Minibinder against a DUF2141 domain-containing protein: mutations, questions and answers

The target is a DUF2141 domain-containing protein from Bacteroidota, with this sequence: MKNNKMLTPIITAFICLFSLSAKTQVFEIEISDIRINKGEVKVAIFNSEKDWLENPYRTLTFDSTEKSKVISFDIPYGIYAVSIYQDTNGNDELDTNFLGIPKEPIAFGNNYKPFGKPDFKSAAIEFRSNYKIPVLKLYTIL
The binder is a three-helix minibinder, and the first parent sequence is: NSEEVKEKARSFAKKLSPKERKEFYKDLRTFRKKERKRRAEEGEGKVDEEEIERALLDFIDFYQELFEEAKSESSEEEEEEEEEQ

Predicted starting complex, target first:
């Protein structure tokens, strides 16, 4: 068996473009104390401290037709900080006073209630195989 | 209103402009009203006034911390601009 087919073995470093679909799971959150028919609820999750409250990893907006709602994201296991507000005047922004204190209902992961600027780690939820769906309760400061 | 809350609020308010002071006192009243209502719902109409007072003192501290932070950031911006020139 001598088939010498070396005429043009292009050593193709063939780059197998692995379409690496990261394995995703269903990350569920229950949001409660929604002010019914008082504006859309806006949810953002963050996967990096540098992006915290500036560049969300995923967002979801839903109508406030129910006092409580379970929402989900299809994302890989990991650590995600959660920020929620209800946009009661429909301007797609969180209304604040002159110091940035929210005037609309808010919530953070772990039901964290910051004194001062919110930090990523306190709002961060670990999403892994033994994950239990948390209940995050909207509340108002002002 | 306890005298401690009034004194703490007055002491902080001296650092504020007239517009900021007006908004601070409005926010303090709003927070008190909401905190009292929340505790009444949880306590079957009973509200512990000492807990309300503590919450108000903590709120003033929170407000003041944000104000000092904002003031500190403005000072840092002025220093950075001077150094760049």
Every structure and every change in binding described here is a computational model's prediction, not an observation.

1. Problem: The first candidate carries three mutations, E20Q in helix 2 and F67W and E69L in helix 3. Do they impair binding of this binder to the target?
Solution: No; predicted binding is left about intact, and the parent sequence stays. Q20 still packs against the target's F98, as E20 does, and W67 keeps F67's contact with the target's L99. Only position 69 loses something: E69 rests on the target's K117, while L69 has no lasting contact. Tryptophan is aromatic like phenylalanine, which may be why position 67 accepts it here.

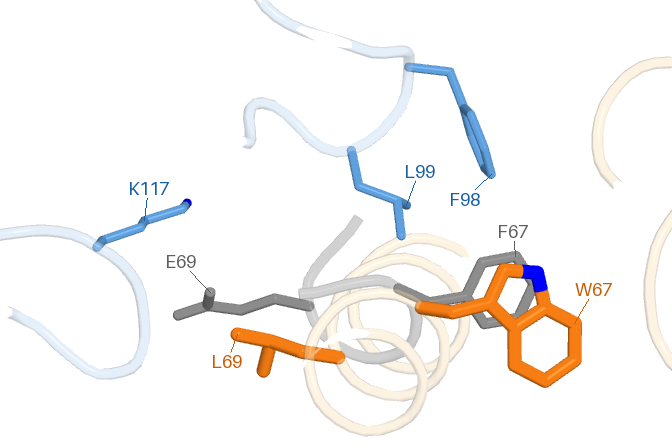
Close-up of F67W and E69L, with the old side chains in gray, the new ones in orange and the target's F98, L99 and K117 in blue. Only one of the repeated predictions is pictured each time, with dashes for its possible hydrogen bonds; the discussion ignores those that don't recur across predictions.

2. Problem: Starting again from the parent sequence, take E23Y and D27Y in helix 2 with E73W in helix 3. If these were made, would you call the result a stronger or weaker binder?
Solution: Much weaker, by prediction, so the parent sequence stays. There, E23 packs on the target's F98, D27 hydrogen-bonds to N97 and packs on L142, and E73 forms a salt bridge with K117. With the mutations, the model finds no placement it trusts, so the new contacts cannot be read. One likely factor is that W73 has no charge to pair with K117.

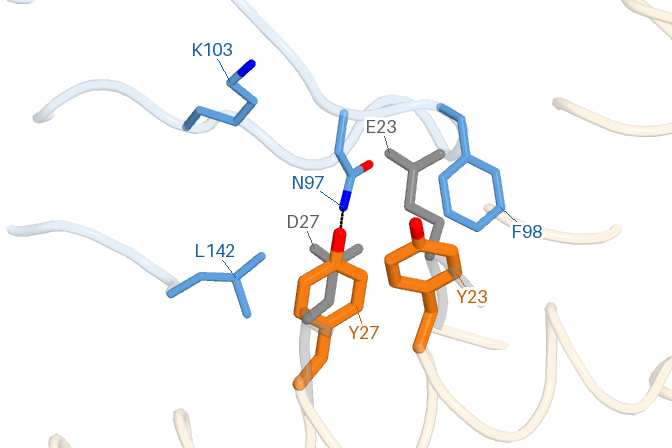
Close-up of D27Y and E23Y beside the target's N97, F98, K103 and L142.

3. Problem: The next candidate has D27S in helix 2, and F67V and E73D in helix 3. Does this variant still hold onto the target as well as before?
Solution: No, it is predicted to hold on far less well, and the parent sequence is kept. The contacts at stake are D27's with the target's N97 and L142, F67's with L99 and E73's with K117. The model cannot place this complex reliably, so none can be followed further. D73 keeps its negative charge, but V67 is smaller than phenylalanine and has no ring, which may cost contact with L99.

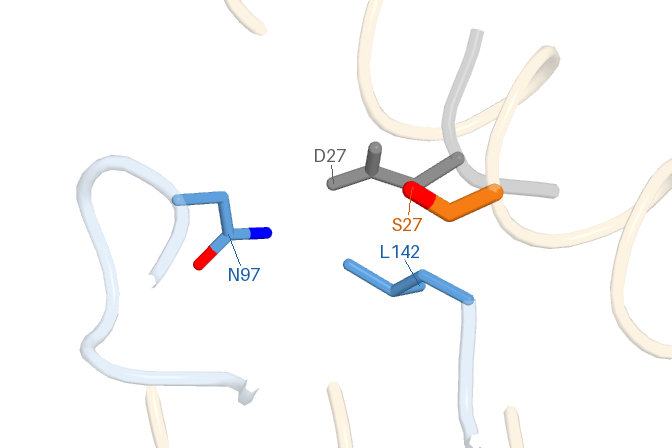
Close-up of D27S with the target's N97 and L142.

4. Problem: Now two mutations in helix 2, E23D and F31M. I'd be very thankful if you could tell me whether this variant loses or gains affinity relative to the parent sequence.
Solution: It loses affinity, and by a wide margin in the prediction; the parent sequence stays. Yet D23 still packs on the target's F98, and M31 grazes I141 and L142 where F31 grazes only I141. Elsewhere, F62 picks up I141 while T30 lets go of L142. These small shifts do not account for so large a drop, and the cause stays open.

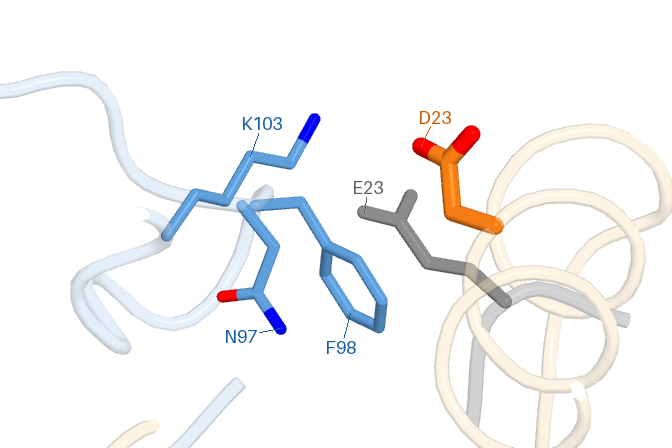
Close-up of E23D near the target's N97, F98 and K103.

5. Problem: Consider R38K in helix 2 together with F62Y in helix 3. What do they do to the strength of the complex?
Solution: Nothing notable, according to the model, and the parent sequence is unchanged. R38's side chain hydrogen-bonds to the backbone of the target's T140; K38 loses that bond and lies near K113, a residue of the same charge. Y62 touches I101, F115 and G116 just as F62 does. Tyrosine is still aromatic, which probably helps it keep that hydrophobic contact.

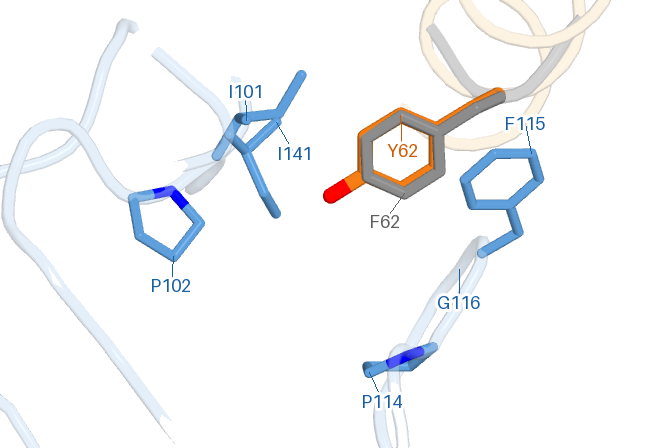
Close-up of F62Y among the target's I101, P102, P114, F115, G116 and I141.

6. Problem: This candidate pairs D27V in helix 2 with F62W in helix 3. Do the mutations impair binding of this binder to the target?
Solution: Yes, binding is predicted to be badly impaired, and the parent sequence stays. D27 normally bonds to the target's N97 and packs on L142, while F62 covers I101, F115 and G116. The model gives no dependable arrangement for the mutated complex. Valine's side chain cannot form a hydrogen bond, so losing the link to N97 is a plausible part of the damage, though F62W changes at the same time.

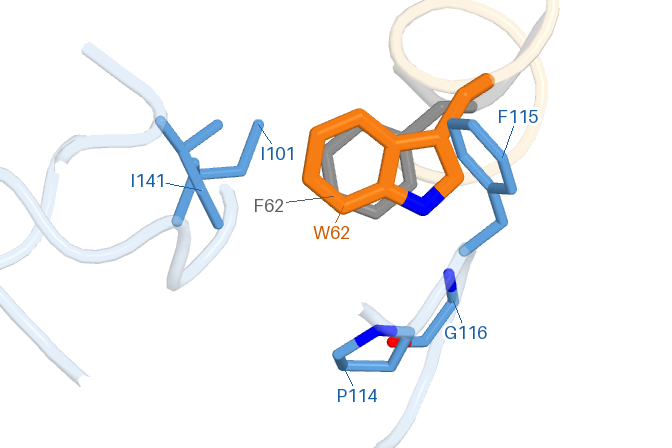
Close-up of F62W with the target's I101, P114, F115, G116 and I141.

7. Problem: Next come E23Q in helix 2, and L66V and E69Q in helix 3. If these were made, would you call the result a stronger or weaker binder?
Solution: Weaker, by prediction, so the parent sequence remains. Q23 still packs on the target's F98. V66 keeps L99 and I101 and adds G116, and Q69's side chain hydrogen-bonds to the backbone of K117. F62 also gains I141, and E65 gains F115. Against this, T30 loses L142 and K34 loses its hydrogen bond to T140. That lost bond may matter, but the contacts alone do not settle why the losses outweigh the gains.

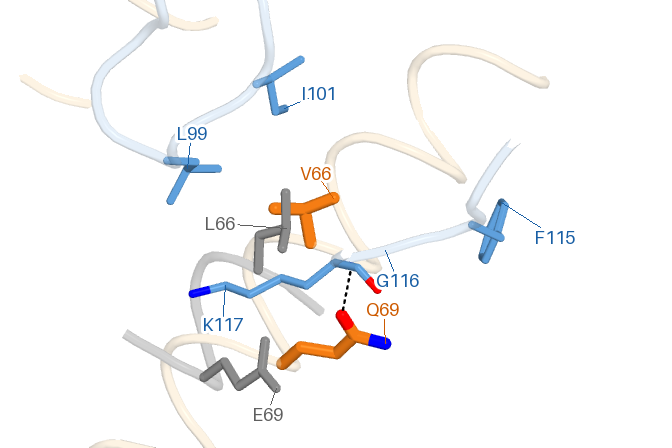
Close-up of L66V and E69Q with the target's L99, I101, F115, G116 and K117.

8. Problem: Here E23Q in helix 2 joins L66F and F67L in helix 3, so that leucine and phenylalanine trade places. Does this variant still hold onto the target as well as before?
Solution: No, it is expected to hold on far less well, and the parent sequence is kept. L66 packs on the target's L99 and I101, F67 on L99, and E23 on F98. After the mutations no trustworthy pose emerges. Phenylalanine is bulkier than leucine, so F66 may fit poorly against L99 and I101, but the three changes cannot be separated.

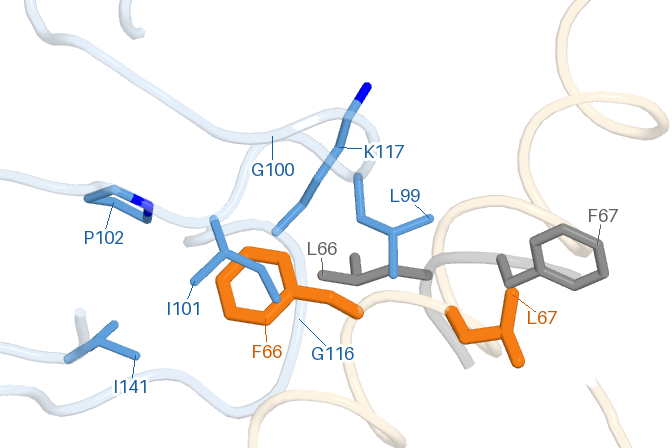
Close-up of L66F and F67L around the target's L99, G100, I101, P102, G116, K117 and I141.

9. Problem: Two neighbours in helix 3 change, F67I and E69D. I'd be very thankful if you could tell me whether this variant loses or gains affinity relative to the parent sequence.
Solution: It loses affinity in the prediction, and the parent sequence stays. I67 still packs on the target's L99, but D69 no longer has a lasting contact with K117. Two hydrogen bonds also vanish elsewhere, K34's to T140 and Y63's to N97. Fewer polar links may contribute to the weaker result.

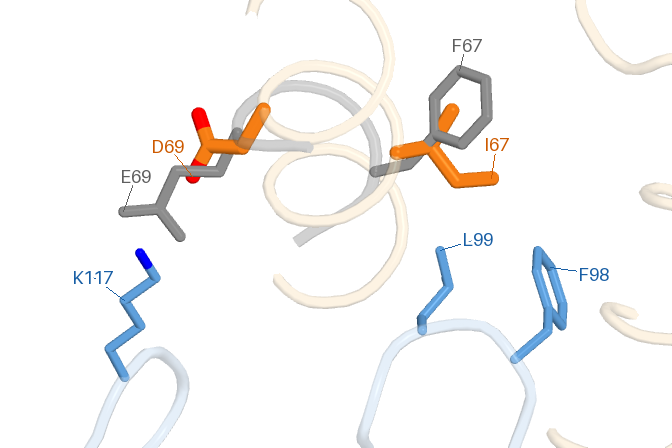
Close-up of F67I and E69D with the target's F98, L99 and K117.

10. Problem: Back in helix 2, take F31Y together with K34N. What do they do to the strength of the complex?
Solution: They strengthen it, the model predicts, so both mutations are carried forward into a new parent sequence. Y31 packs properly on the target's I141, which F31 only grazes. N34 keeps the hydrogen bond to T140 and makes another to the backbone of I141 in place of L142's, while giving up K34's packing on T140 and L142. The smaller asparagine is still polar, which fits these bonds. The gain belongs to the pair, since neither is tested alone.

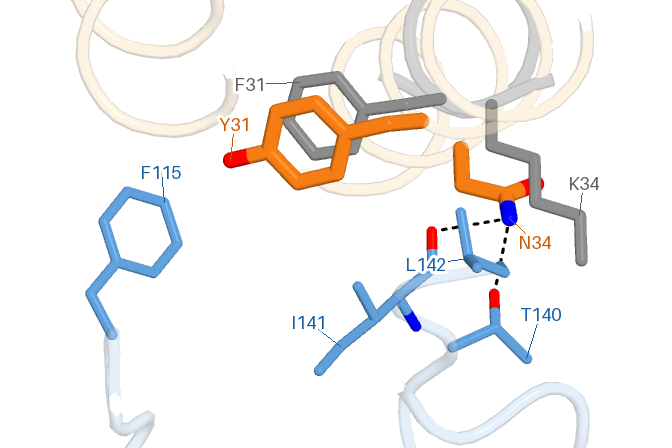
Close-up of K34N and F31Y with the target's F115, T140, I141 and L142.

11. Problem: On the new parent sequence, helix 3 receives D58G and F62W. Do they impair binding of this binder to the target?
Solution: No; predicted binding stays about level, and the parent sequence does not change. G58 only grazes the target's F115, on which D58 packs. W62 keeps I101, F115 and G116 and reaches I141 as well. Y63 loses its hydrogen bond to N97. The larger tryptophan's extra contact may offset what is lost.

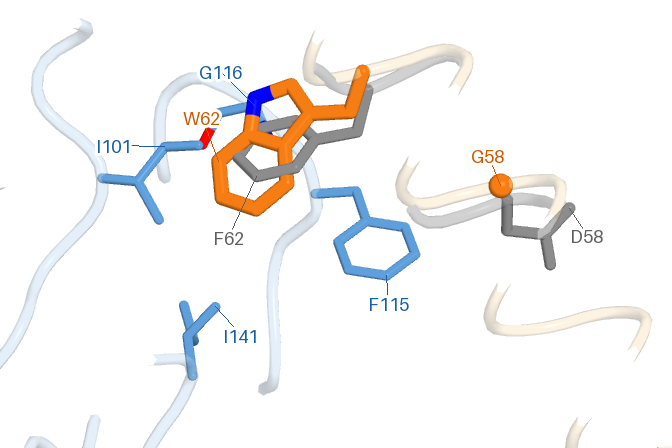
Close-up of F62W and D58G with the target's I101, F115, G116 and I141.

12. Problem: In helix 2, T30K is combined with N34F. If these were made, would you call the result a stronger or weaker binder?
Solution: Weaker, by prediction; the parent sequence stays. K30 still packs on the target's L142 and adds a hydrogen bond to its backbone. F34 packs on Y139 and I141 but gives up N34's bonds to T140 and to the backbone of I141. Further off, D58 loses F115, and F59 exchanges L142 for I101. Phenylalanine's side chain cannot replace those hydrogen bonds, a likely part of the cost.

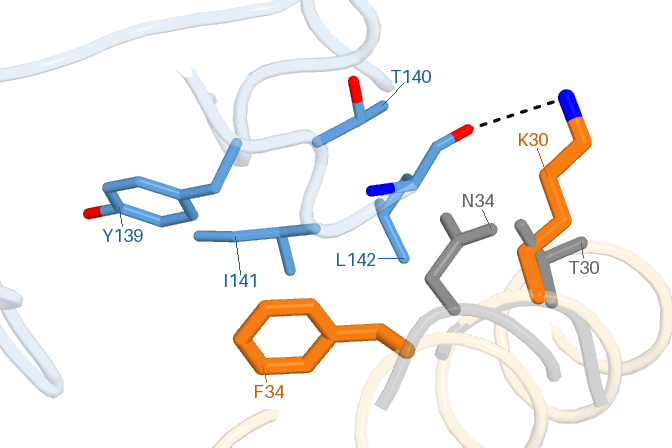
Close-up of N34F and T30K with the target's Y139, T140, I141 and L142.

13. Problem: Three mutations fall in helix 3, F62W, A70W and S72A. Does this variant still hold onto the target as well as before?
Solution: Yes, and even better, according to the prediction, so all three join the parent sequence. W62 adds I141 to F62's contacts with the target's I101, F115 and G116. W70 packs on F98 and L99, where A70 has no lasting contact, and F67 now reaches F98 too. E20 and Y63 let go of F98, and Y63 loses its bond to N97. Large aromatic side chains suit this hydrophobic surface, which may explain the gain. Position 72 has no lasting contact before or after.

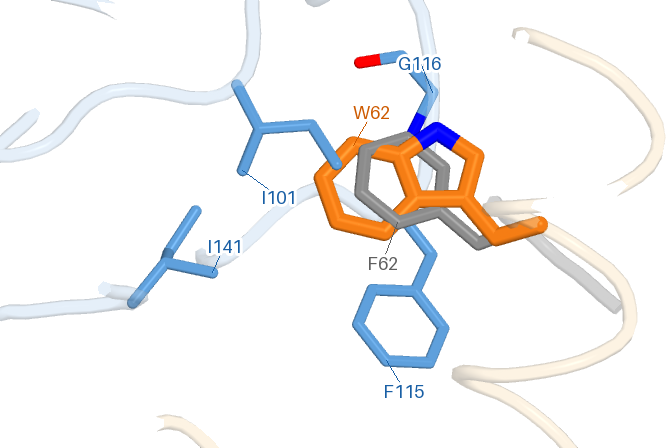
Close-up of F62W with the target's I101, F115, G116 and I141.

14. Problem: From this parent sequence, the candidate takes N34T in helix 2 with F59K and F67M in helix 3. I'd be very thankful if you could tell me whether this variant loses or gains affinity relative to the parent sequence.
Solution: It loses a great deal of affinity in the prediction, and the parent sequence stays. N34 bonds to T140 and the backbone of I141, F59 packs on F115 and L142, and F67 on F98 and L99, all in the target. The model cannot settle the mutated complex. A charged lysine is a poor replacement for phenylalanine against F115 and L142, a probable contributor.

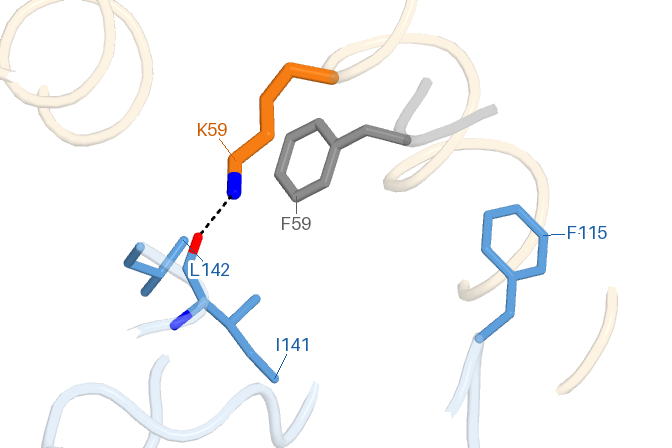
Close-up of F59K with the target's F115, I141 and L142.

15. Problem: Now D27L in helix 2 is joined by L66F in helix 3. What do they do to the strength of the complex?
Solution: They weaken it severely, the model predicts, so the parent sequence is retained. D27's hydrogen bond to the target's N97 and its packing on L142 are at stake, as is L66's packing on L99 and I101. No reliable pose is left to compare. Leucine cannot hydrogen-bond to N97 through its side chain, which may account for part of the loss.

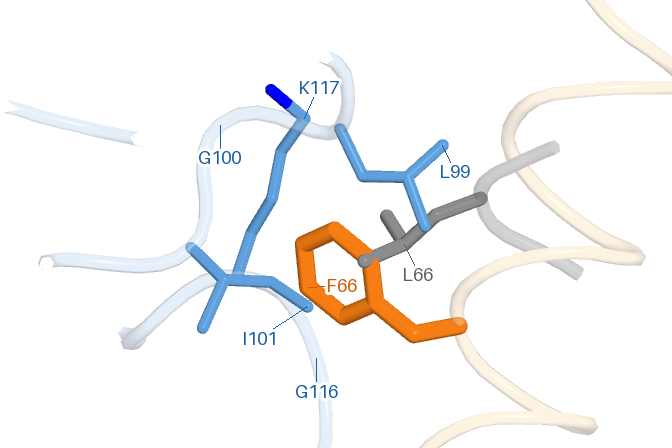
Close-up of L66F with the target's L99, G100, I101, G116 and K117.

16. Problem: Consider R38Q in helix 2 with L66M in helix 3. Do they impair binding of this binder to the target?
Solution: No; binding is predicted to be about as strong as before, and the parent sequence stays. R38 packs on the target's K113 despite their like charges. Q38 instead packs on Y139 and hydrogen-bonds to the backbone of T140. M66 keeps L99 but loses I101, and E42 gains a salt bridge with K137. Relief from the like charges may help balance the contact lost at position 66.

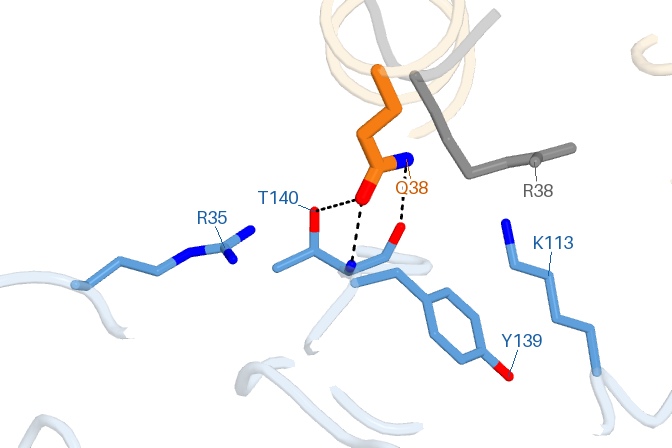
Close-up of R38Q with the target's R35, K113, Y139 and T140.

17. Problem: Three mutations in helix 3 come together, D58G, F59A and F67E. If these were made, would you call the result a stronger or weaker binder?
Solution: Far weaker, by prediction, and the parent sequence stays. G58 and A59 only graze the target's F115, and A59 loses L142. E67 grazes L99 and loses F98, which W70 also gives up, while R38 leaves K113. New contacts from L16 and E20 to F98, and from E23 to N97, do not make up for this. Small or charged side chains probably cover this hydrophobic surface poorly.

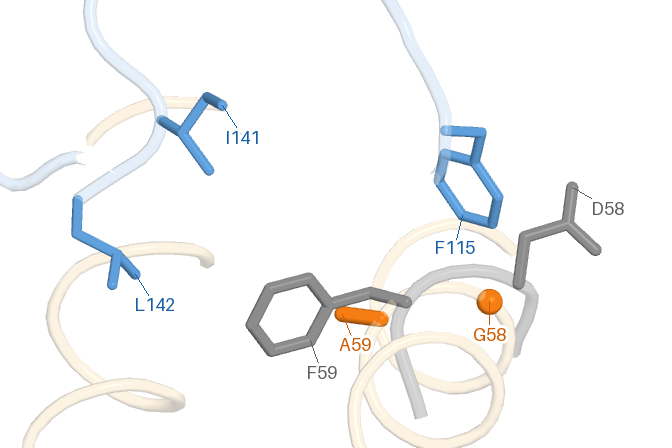
Close-up of F59A and D58G with the target's F115, I141 and L142.

The overall best is therefore the parent sequence from candidate 13, with F31Y, K34N, F62W, A70W and S72A. It is predicted to bind far better than the starting design: NSEEVKEKARSFAKKLSPKERKEFYKDLRTYRKNERKRRAEEGEGKVDEEEIERALLDFIDWYQELFEEWKAESSEEEEEEEEEQ

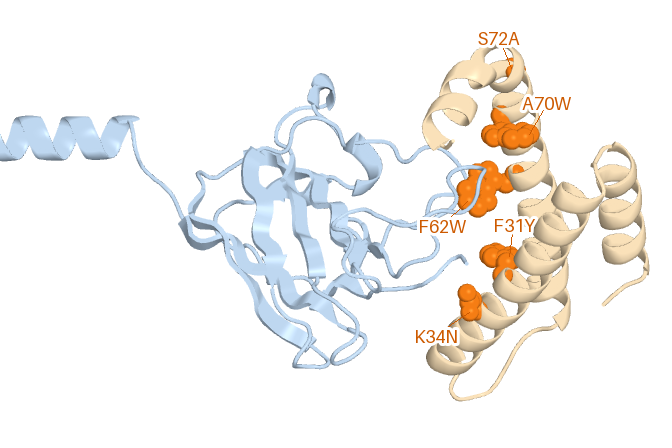
The whole final complex, with the target in pale blue, the binder in pale orange and the side chains that differ from the start as orange spheres.

What does this target want from a binder? The predictions favor a hydrophobic, largely aromatic face on helix 3, set against the target's F98, L99, I101, F115, I141 and L142. Position 59 is best left as phenylalanine, since lysine and alanine both appear in much weaker candidates. Position 62 wants an aromatic; tryptophan is in the best design, though its own share is unproven. Position 67 also favors an aromatic, since every candidate with a non-aromatic residue there is weaker. Position 66 favors leucine, with methionine tolerated and valine or phenylalanine best avoided. Tryptophan at 70 adds contact with F98 and L99.

Helix 2 supplies the polar side. Keep D27 for N97, because all four replacements come with large predicted losses, though never alone. Asparagine at 34 and tyrosine at 31 serve the stretch around T140 and I141, while phenylalanine at 34 is unpromising. Position 38 is tolerant: lysine and glutamine both leave predicted binding about level. Changes at 23 always accompany weaker predictions, but their companions leave the cause unresolved.